# Side-chain replacements in a minibinder against a Pluralibacter monooxygenase

The binder covers a helical stretch and a neighbouring strand on antibiotic biosynthesis monooxygenase from Pluralibacter. This surface mixes hydrophobic side chains with threonines, lysines and glutamates. All structures and binding effects here are computational predictions, with no experimental measurement behind them.

Target sequence: MRKNILAELTLSEETLSSITPLINELATQSRSDKGCIRYEVFKKMSSIVIIEVWVDDAALEEHKTKKHFTDLVKFIETNDVELTISELLPF

Starting binder, a 94-residue minibinder: NNHGSYKFNFRRYIIYMIENGFLTDEFLESFDAEELLSIMAIVVLYMEAKGMDASPYQEELRRFVDSGDESEESREELAKVILALYEDIQEAEQ

A model of the two together, with the target as the first chain:
Amino acid sequence: MRKNILAELTLSEETLSSITPLINELATQSRSDKGCIRYEVFKKMSSIVIIEVWVDDAALEEHKTKKHFTDLVKFIETNDVELTISELLPF
Amino acid sequence: NNHGSYKFNFRRYIIYMIENGFLTDEFLESFDAEELLSIMAIVVLYMEAKGMDASPYQEELRRFVDSGDESEESREELAKVILALYEDIQEAEQ
């Protein structure tokens, strides 16, 4: 069953400038990860919003092991960034 | 019905790797010595939370921290200790 993910990064404008190259790399590489159906990045004033669709749970699990994902996790560990993950169900 | 949102952090991420069998040599290659120290600390806490005796690994962790050695040799040694620690956890959970 497909996995629909909403990821939201809450951060300051200063941190937004710092994270931008990492977010661009994350999006580019994630779209090439096995089983990635959709990976779309949006910005609103106080946050970065990512909409993801994965073919199944195994694809999402493998995605989380990739360097581009790990690099995001390292960034949020050492910076003032809040990452919130939600699973979205089909209507 | 999904149970809503949750905050994601490094500790939760490493615990996820431990529980799913993803704490591999390949995974650890992505980290420098300082980062591997953080990972080792989390794995030791996991071991303790499962009721295992983590004393030998706490002593190893203290040694690495006290040395402050961030060389590639130290990184490689630290990765090997983490893998041994993880192997002990997997054996105890069989």

In the starting model, binder Y6 and F8 form backbone hydrogen bonds with target strand residues I85 and L83. Binder S5 hydrogen-bonds to target S86, and binder K7 forms a salt bridge with target E82. The binder's first three helices and their connecting loops meet the target between K64 and E77.

Each candidate is built on and compared with the reference, the best design so far, which is initially the starting binder.

## F27Y

The F27Y variant, modelled in complex with the target, is seemingly a weaker binder. F27, in the binder's second helix, only grazes target T70, and with tyrosine the binder cannot be placed reliably. So light a contact does little to explain the loss, and the reference stands.

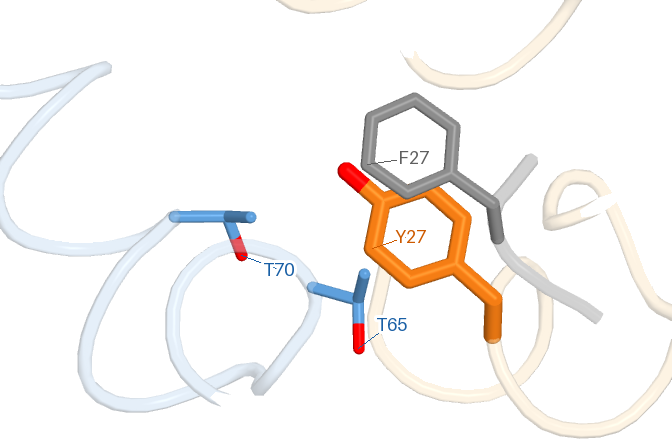
F27Y near target T65 and T70, with the old side chain gray, the new one orange and target residues blue. Each close-up shows one of several predicted models, with close polar atoms joined by dashes; the text follows the consensus of the predictions, so the two can differ.

## F31Q

F31Q is predicted to make the binder hold the target less well. The binder's loop residue F31 rests against target T70 and K74, whereas the glutamine candidate has no dependable bound arrangement. A ring probably covers the threonine methyl and lysine's hydrocarbon stem better than an amide can. F31 stays.

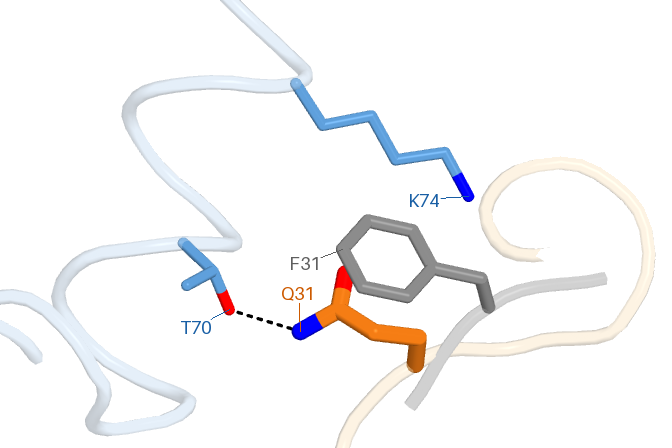
F31Q beside target T70 and K74.

## Y13W + F22Q

Next is Y13W + F22Q, which hurts predicted binding. Y13, in the binder's first helix, packs against target F69, T70 and V73 and hydrogen-bonds to T70 and the K64 backbone. Binder F22, in a loop, touches target T65. The candidate's placement is uncertain, and either the bulkier ring or the polar amide could be responsible. Neither is kept.

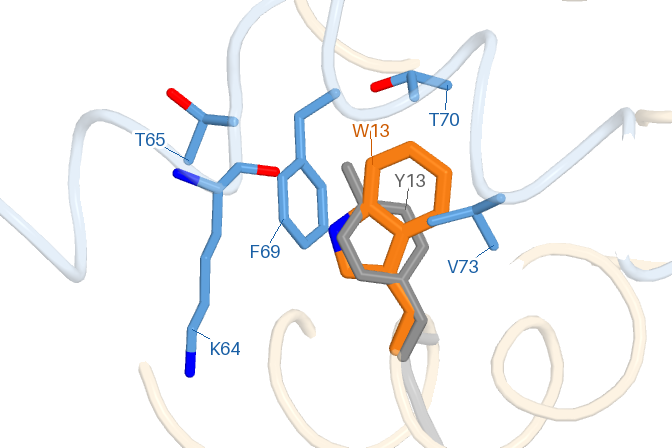
Y13W, overlaid on the reference pose, among target K64, T65, F69, T70 and V73.

## F8L

The modelled F8L variant appears to be a weaker binder. Binder F8 reaches from its loop into a hydrophobic patch of target F69, V73, L83 and I85. Leucine yields no trustworthy complex, perhaps because its shorter, branched side chain fits the patch poorly. The reference is unchanged.

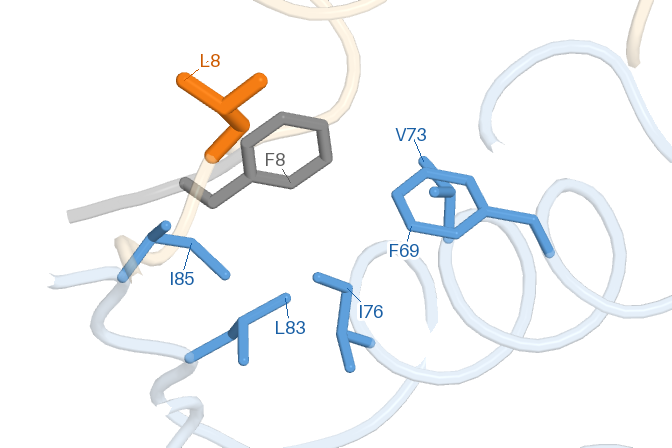
F8L, overlaid on the reference pose, facing target F69, V73, I76, L83 and I85.

## Y13Q

Y13Q makes the binder's predicted grip on the target worse. Glutamine can form hydrogen bonds, but it lacks the broad face that tyrosine lays against target F69, T70 and V73, and the model finds no convincing pose. This suggests that the ring matters, and the replacement is dropped.

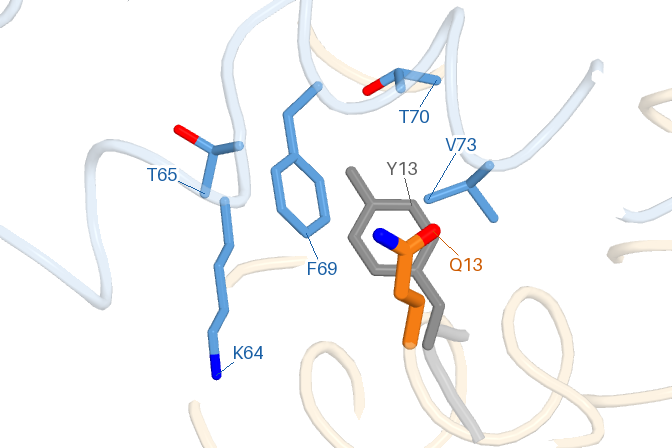
Y13Q, overlaid on the reference pose, near target K64, T65, F69, T70 and V73.

## S30N

Consider S30N, which helps predicted binding. Serine, in the binder's second helix, offers only a backbone hydrogen bond to target K74. Asparagine keeps this, hydrogen-bonds to the target's T65 backbone and packs against K67 and T70, so its longer reach plausibly explains the gain. Binder M17 also picks up target K64, and binder F27 picks up T65. This candidate becomes the reference.

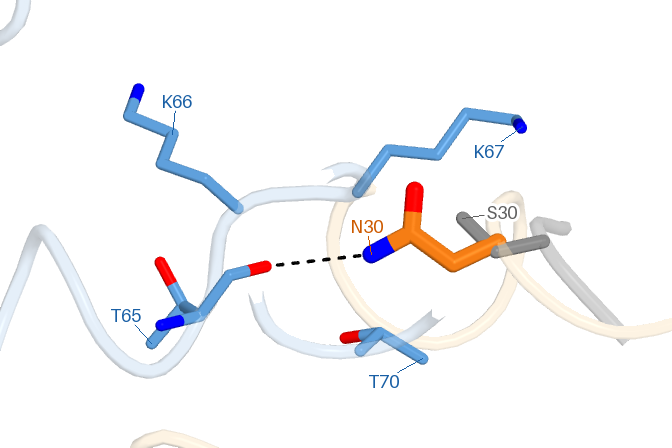
S30N beside target T65, K66, K67 and T70.

## F10R + N30T

In the modelled complex, F10R + N30T looks like a much weaker binder. F10, in the binder's first helix, lies against target V73 and E77, while N30 supplies the contacts just gained. Arginine adds charge near a hydrophobic patch, and threonine removes the amide. With no reliable pose, their effects cannot be separated, and both are discarded.

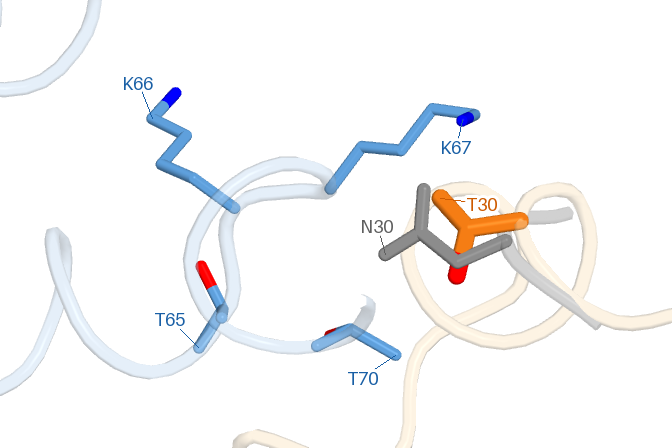
N30T, overlaid on the reference pose, near target T65, K66, K67 and T70.

## E35D

E35D is expected to make the binder bind less well. Like glutamate, aspartate in the binder's third helix packs against target K74 and forms a salt bridge with it. However, backbone hydrogen bonds disappear between binder G4 and target E87, and between binder N30 and target K74. The shorter acid may hold its partner at the cost of a shift elsewhere. E35 stays.

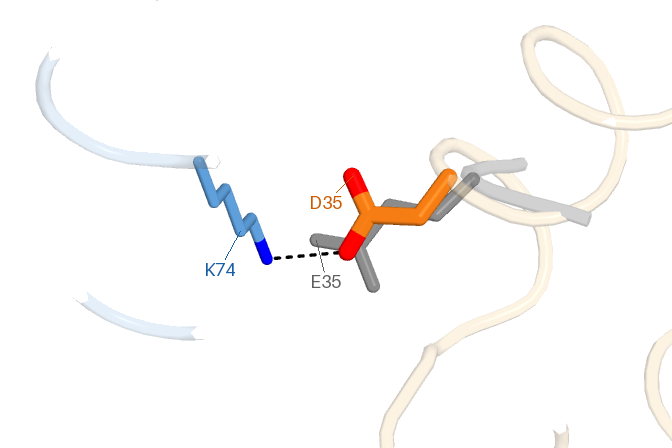
E35D next to target K74.

## F10K + Y13D

Turning to F10K + Y13D, the pair badly hurts predicted binding. Both original binder rings contact target V73, and with charged groups in their place no credible complex emerges. Burying charge against a hydrophobic surface is a likely cost, though neither replacement is isolated. The reference holds.

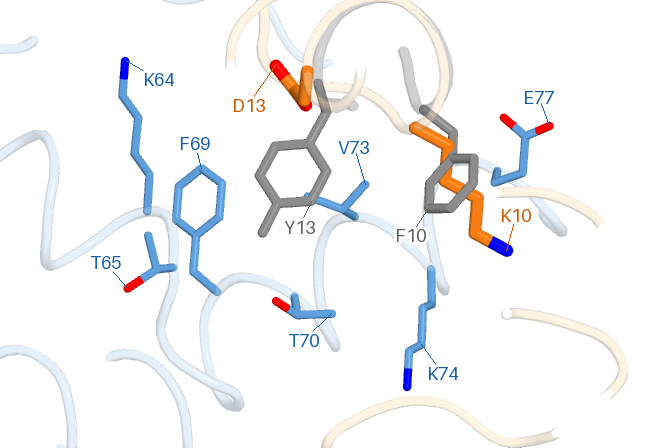
Y13D and F10K, overlaid on the reference pose, near target K64, F69, T70, V73 and E77.

## F8M + Y13F

The F8M + Y13F variant is modelled as a stronger binder. Binder M8 keeps the backbone bond to target L83 and the packing on L83 and I85, while trading F69 and V73 for I76. Binder F13 gives up tyrosine's hydrogen bonds but packs against target K64, F69, T70 and V73.

Binder M17 loses target K64 and T65, and binder N30 loses its packing on T70. A flexible chain and a plain ring may share the hydrophobic surface better, but neither can take the credit alone. Both enter the reference.

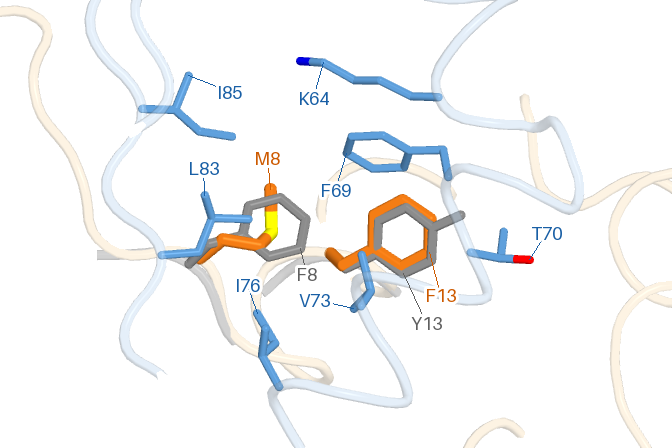
F8M and Y13F against target K64, F69, T70, V73, I76, L83 and I85.

## M8V + F27Q

M8V + F27Q makes predicted binding far worse. Binder M8 reaches target I76, L83 and I85, and binder F27 now rests on T65 and T70. The candidate cannot be positioned with confidence. Valine may be too short, glutamine too polar, or both, and neither is carried forward.

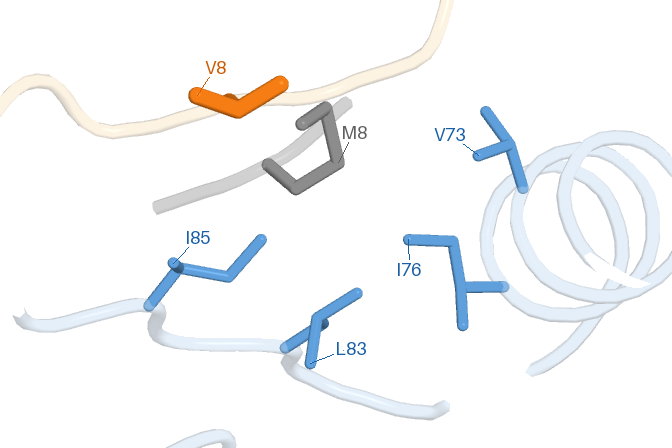
M8V, overlaid on the reference pose, facing target V73, I76, L83 and I85.

## Y6R + M8F

Now Y6R + M8F, which hurts computed binding. Binder F8 recovers its earlier contacts with target F69 and V73 but leaves I76. Binder R6 merely brushes target L83, losing tyrosine's packing and backbone bond with I85, and the salt bridge from binder K7 to target E82 also goes. Looser strand pairing is a plausible cause, though the replacements are not separated. Y6 and M8 stay.

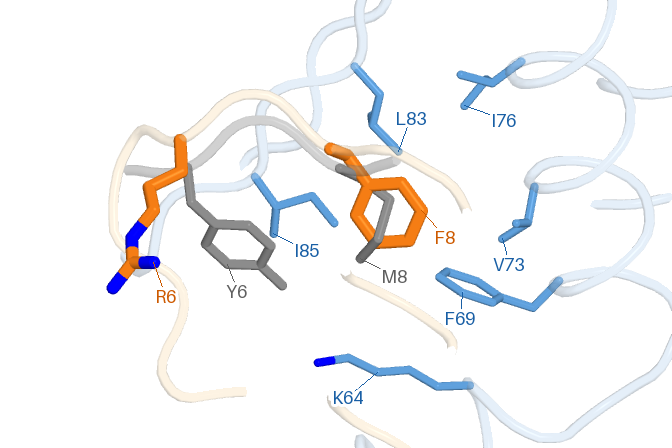
M8F and Y6R near target K64, F69, V73, I76, L83 and I85.

## F13V

Modelled with the target, the F13V variant seems a much weaker binder. Binder F13 spans target K64, F69, T70 and V73, while valine leaves the binding mode unresolved. Together with the glutamine result, this suggests that the site needs a broad ring and that hydrophobicity alone is insufficient. F13 stays.

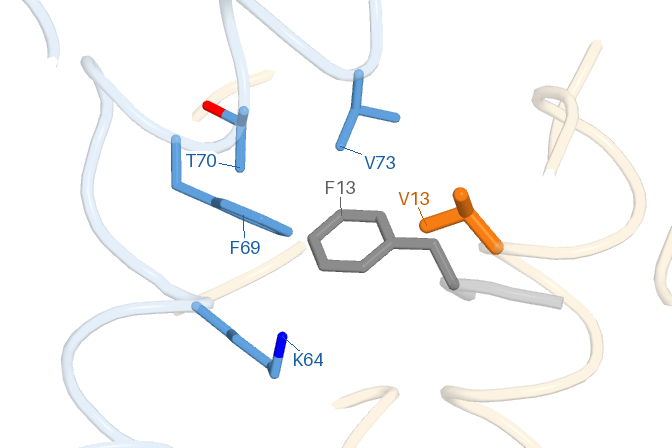
F13V among target K64, F69, T70 and V73.

## M8D + F10L

M8D + F10L is predicted to make the binder bind far worse. Aspartate puts a charge where binder M8 meets target I76, L83 and I85, and leucine removes the ring lying on V73 and E77. No dependable pose results. The buried acid is the likelier culprit on chemical grounds, but this pair cannot establish that. The reference is retained.

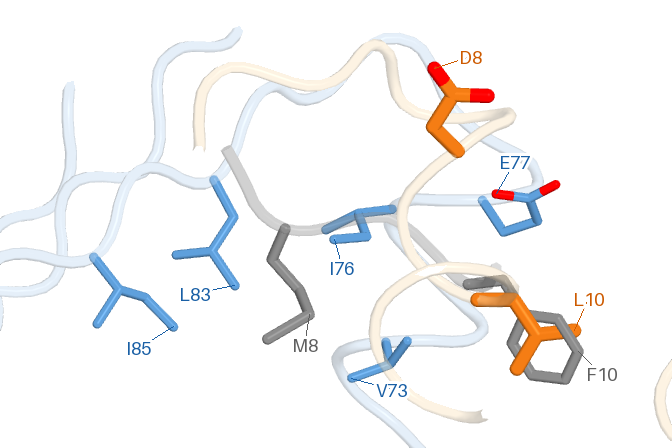
M8D and F10L, overlaid on the reference pose, near target V73, I76, E77, L83 and I85.

## F27L

Take F27L, which leaves predicted binding about the same. Binder L27 keeps phenylalanine's contact with target T65 but loses T70, which gains a hydrogen bond from binder N30. The changes may offset each other, and a ring seems dispensable here. The reference keeps F27.

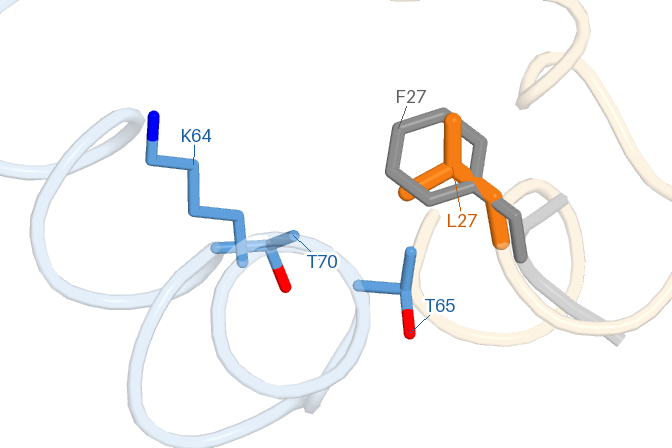
F27L beside target K64, T65 and T70.

## E35L

The E35L variant comes out of modelling as a much weaker binder. Leucine still packs against target K74 but cannot form glutamate's salt bridge. Binder Y16 gains target K64, but binder M8 loses I76, F27 loses T65, and N30 loses its bond to the T65 backbone. The charge pair probably steadies the wider interface, so E35 remains.

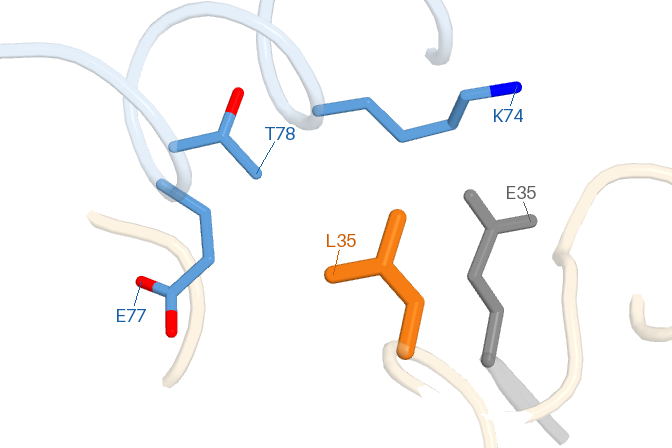
E35L near target K74, E77 and T78.

## F10L + F22K

F10L + F22K makes the binder bind better in the prediction. Binder L10 leaves target V73, keeps packing on E77 and adds a backbone hydrogen bond to it. Binder K22 retains target T65 and exchanges phenylalanine's packing on E61 for a salt bridge with E62. Binder Y16 and M17 gain packing on target K64, while Y16 loses a hydrogen bond to E61.

Lysine plausibly suits this acidic edge, though the gain belongs to the pair, which enters the reference. Leucine's presence here also points to M8D as the main problem in the earlier combination.

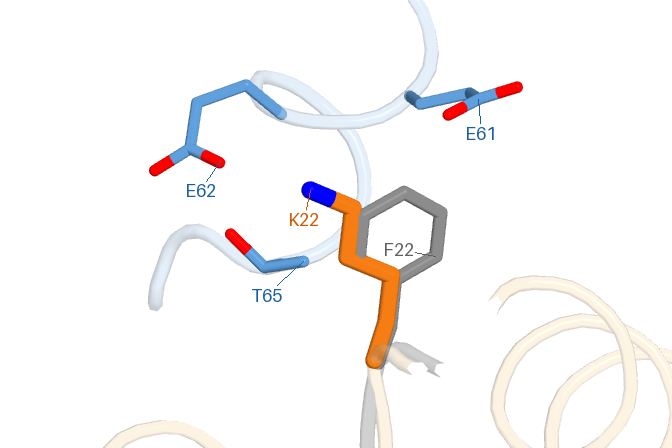
F22K beside target E61, E62 and T65.

## L10Y

Next comes L10Y, which hurts predicted binding. Binder Y10 packs against target V73 as well as E77, but leucine's backbone bond to E77 is gone, and binder F13 and Y16 both lose target K64. The larger ring may nudge the first helix out of position. L10 stays.

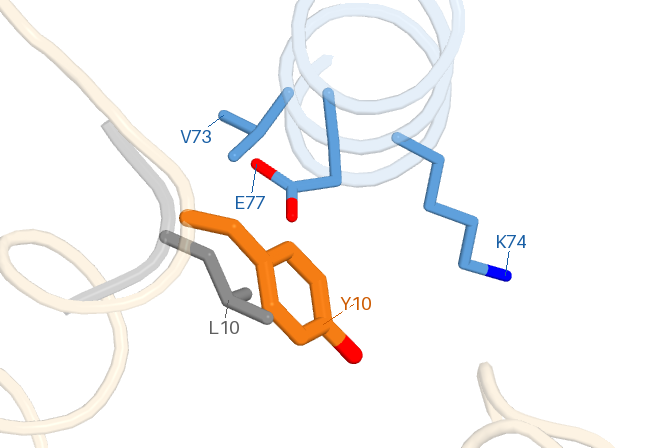
L10Y near target V73, K74 and E77.

## Y16D

The Y16D variant, modelled on the target, is seemingly a stronger binder. Y16, in the binder's first helix, packs against target K64, whereas aspartate makes no persistent target contact. Binder N30 regains packing on target T70. Removing bulk might let the binder settle, but the contacts do not clearly explain the gain. This candidate becomes the reference.

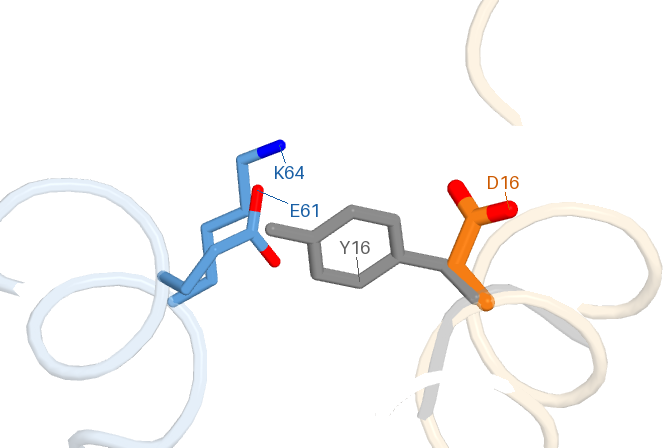
Y16D near target E61 and K64.

## The resulting design

The best design overall carries F8M + F10L + Y13F + Y16D + F22K + S30N. It is predicted to bind far better than the starting binder, with a confidently modelled interface.

Final binder: NNHGSYKMNLRRFIIDMIENGKLTDEFLENFDAEELLSIMAIVVLYMEAKGMDASPYQEELRRFVDSGDESEESREELAKVILALYEDIQEAEQ

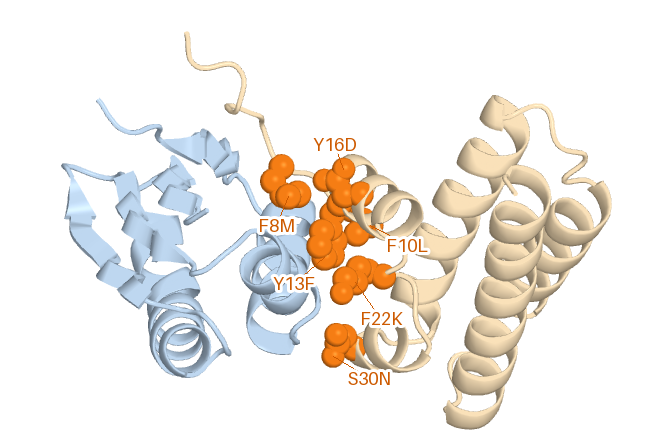
The whole final complex, with the target pale blue, the binder pale orange and side chains that differ from the start as orange spheres.

## What this target wants from a binder

The predictions favor a hydrophobic centre. Binder position 13 suits a phenyl ring across target K64, F69, T70 and V73, and position 8 suits a long, flexible methionine against I76, L83 and I85, although these two were adopted together. Binder Y6 and M8 pair with the target strand through their backbones, flanked by polar contacts from S5 and K7. Binder F31 covers target T70 and K74, and position 27 accepts phenylalanine or leucine.

Around that centre, the models favor polar groups with enough reach: binder N30 to the target's T65 backbone, E35 to target K74, and K22 to target E62. Lysine at 22 arrived with leucine at 10, which is preferred to tyrosine beside target E77. Position 16 does better with aspartate than tyrosine, despite making no lasting contact.

The predictions argue against small or charged side chains at binder positions 8 and 13, leucine at 8, glutamine at 13 or 31, tyrosine at 27, disturbing the strand pairing, and shortening or removing the acid at 35.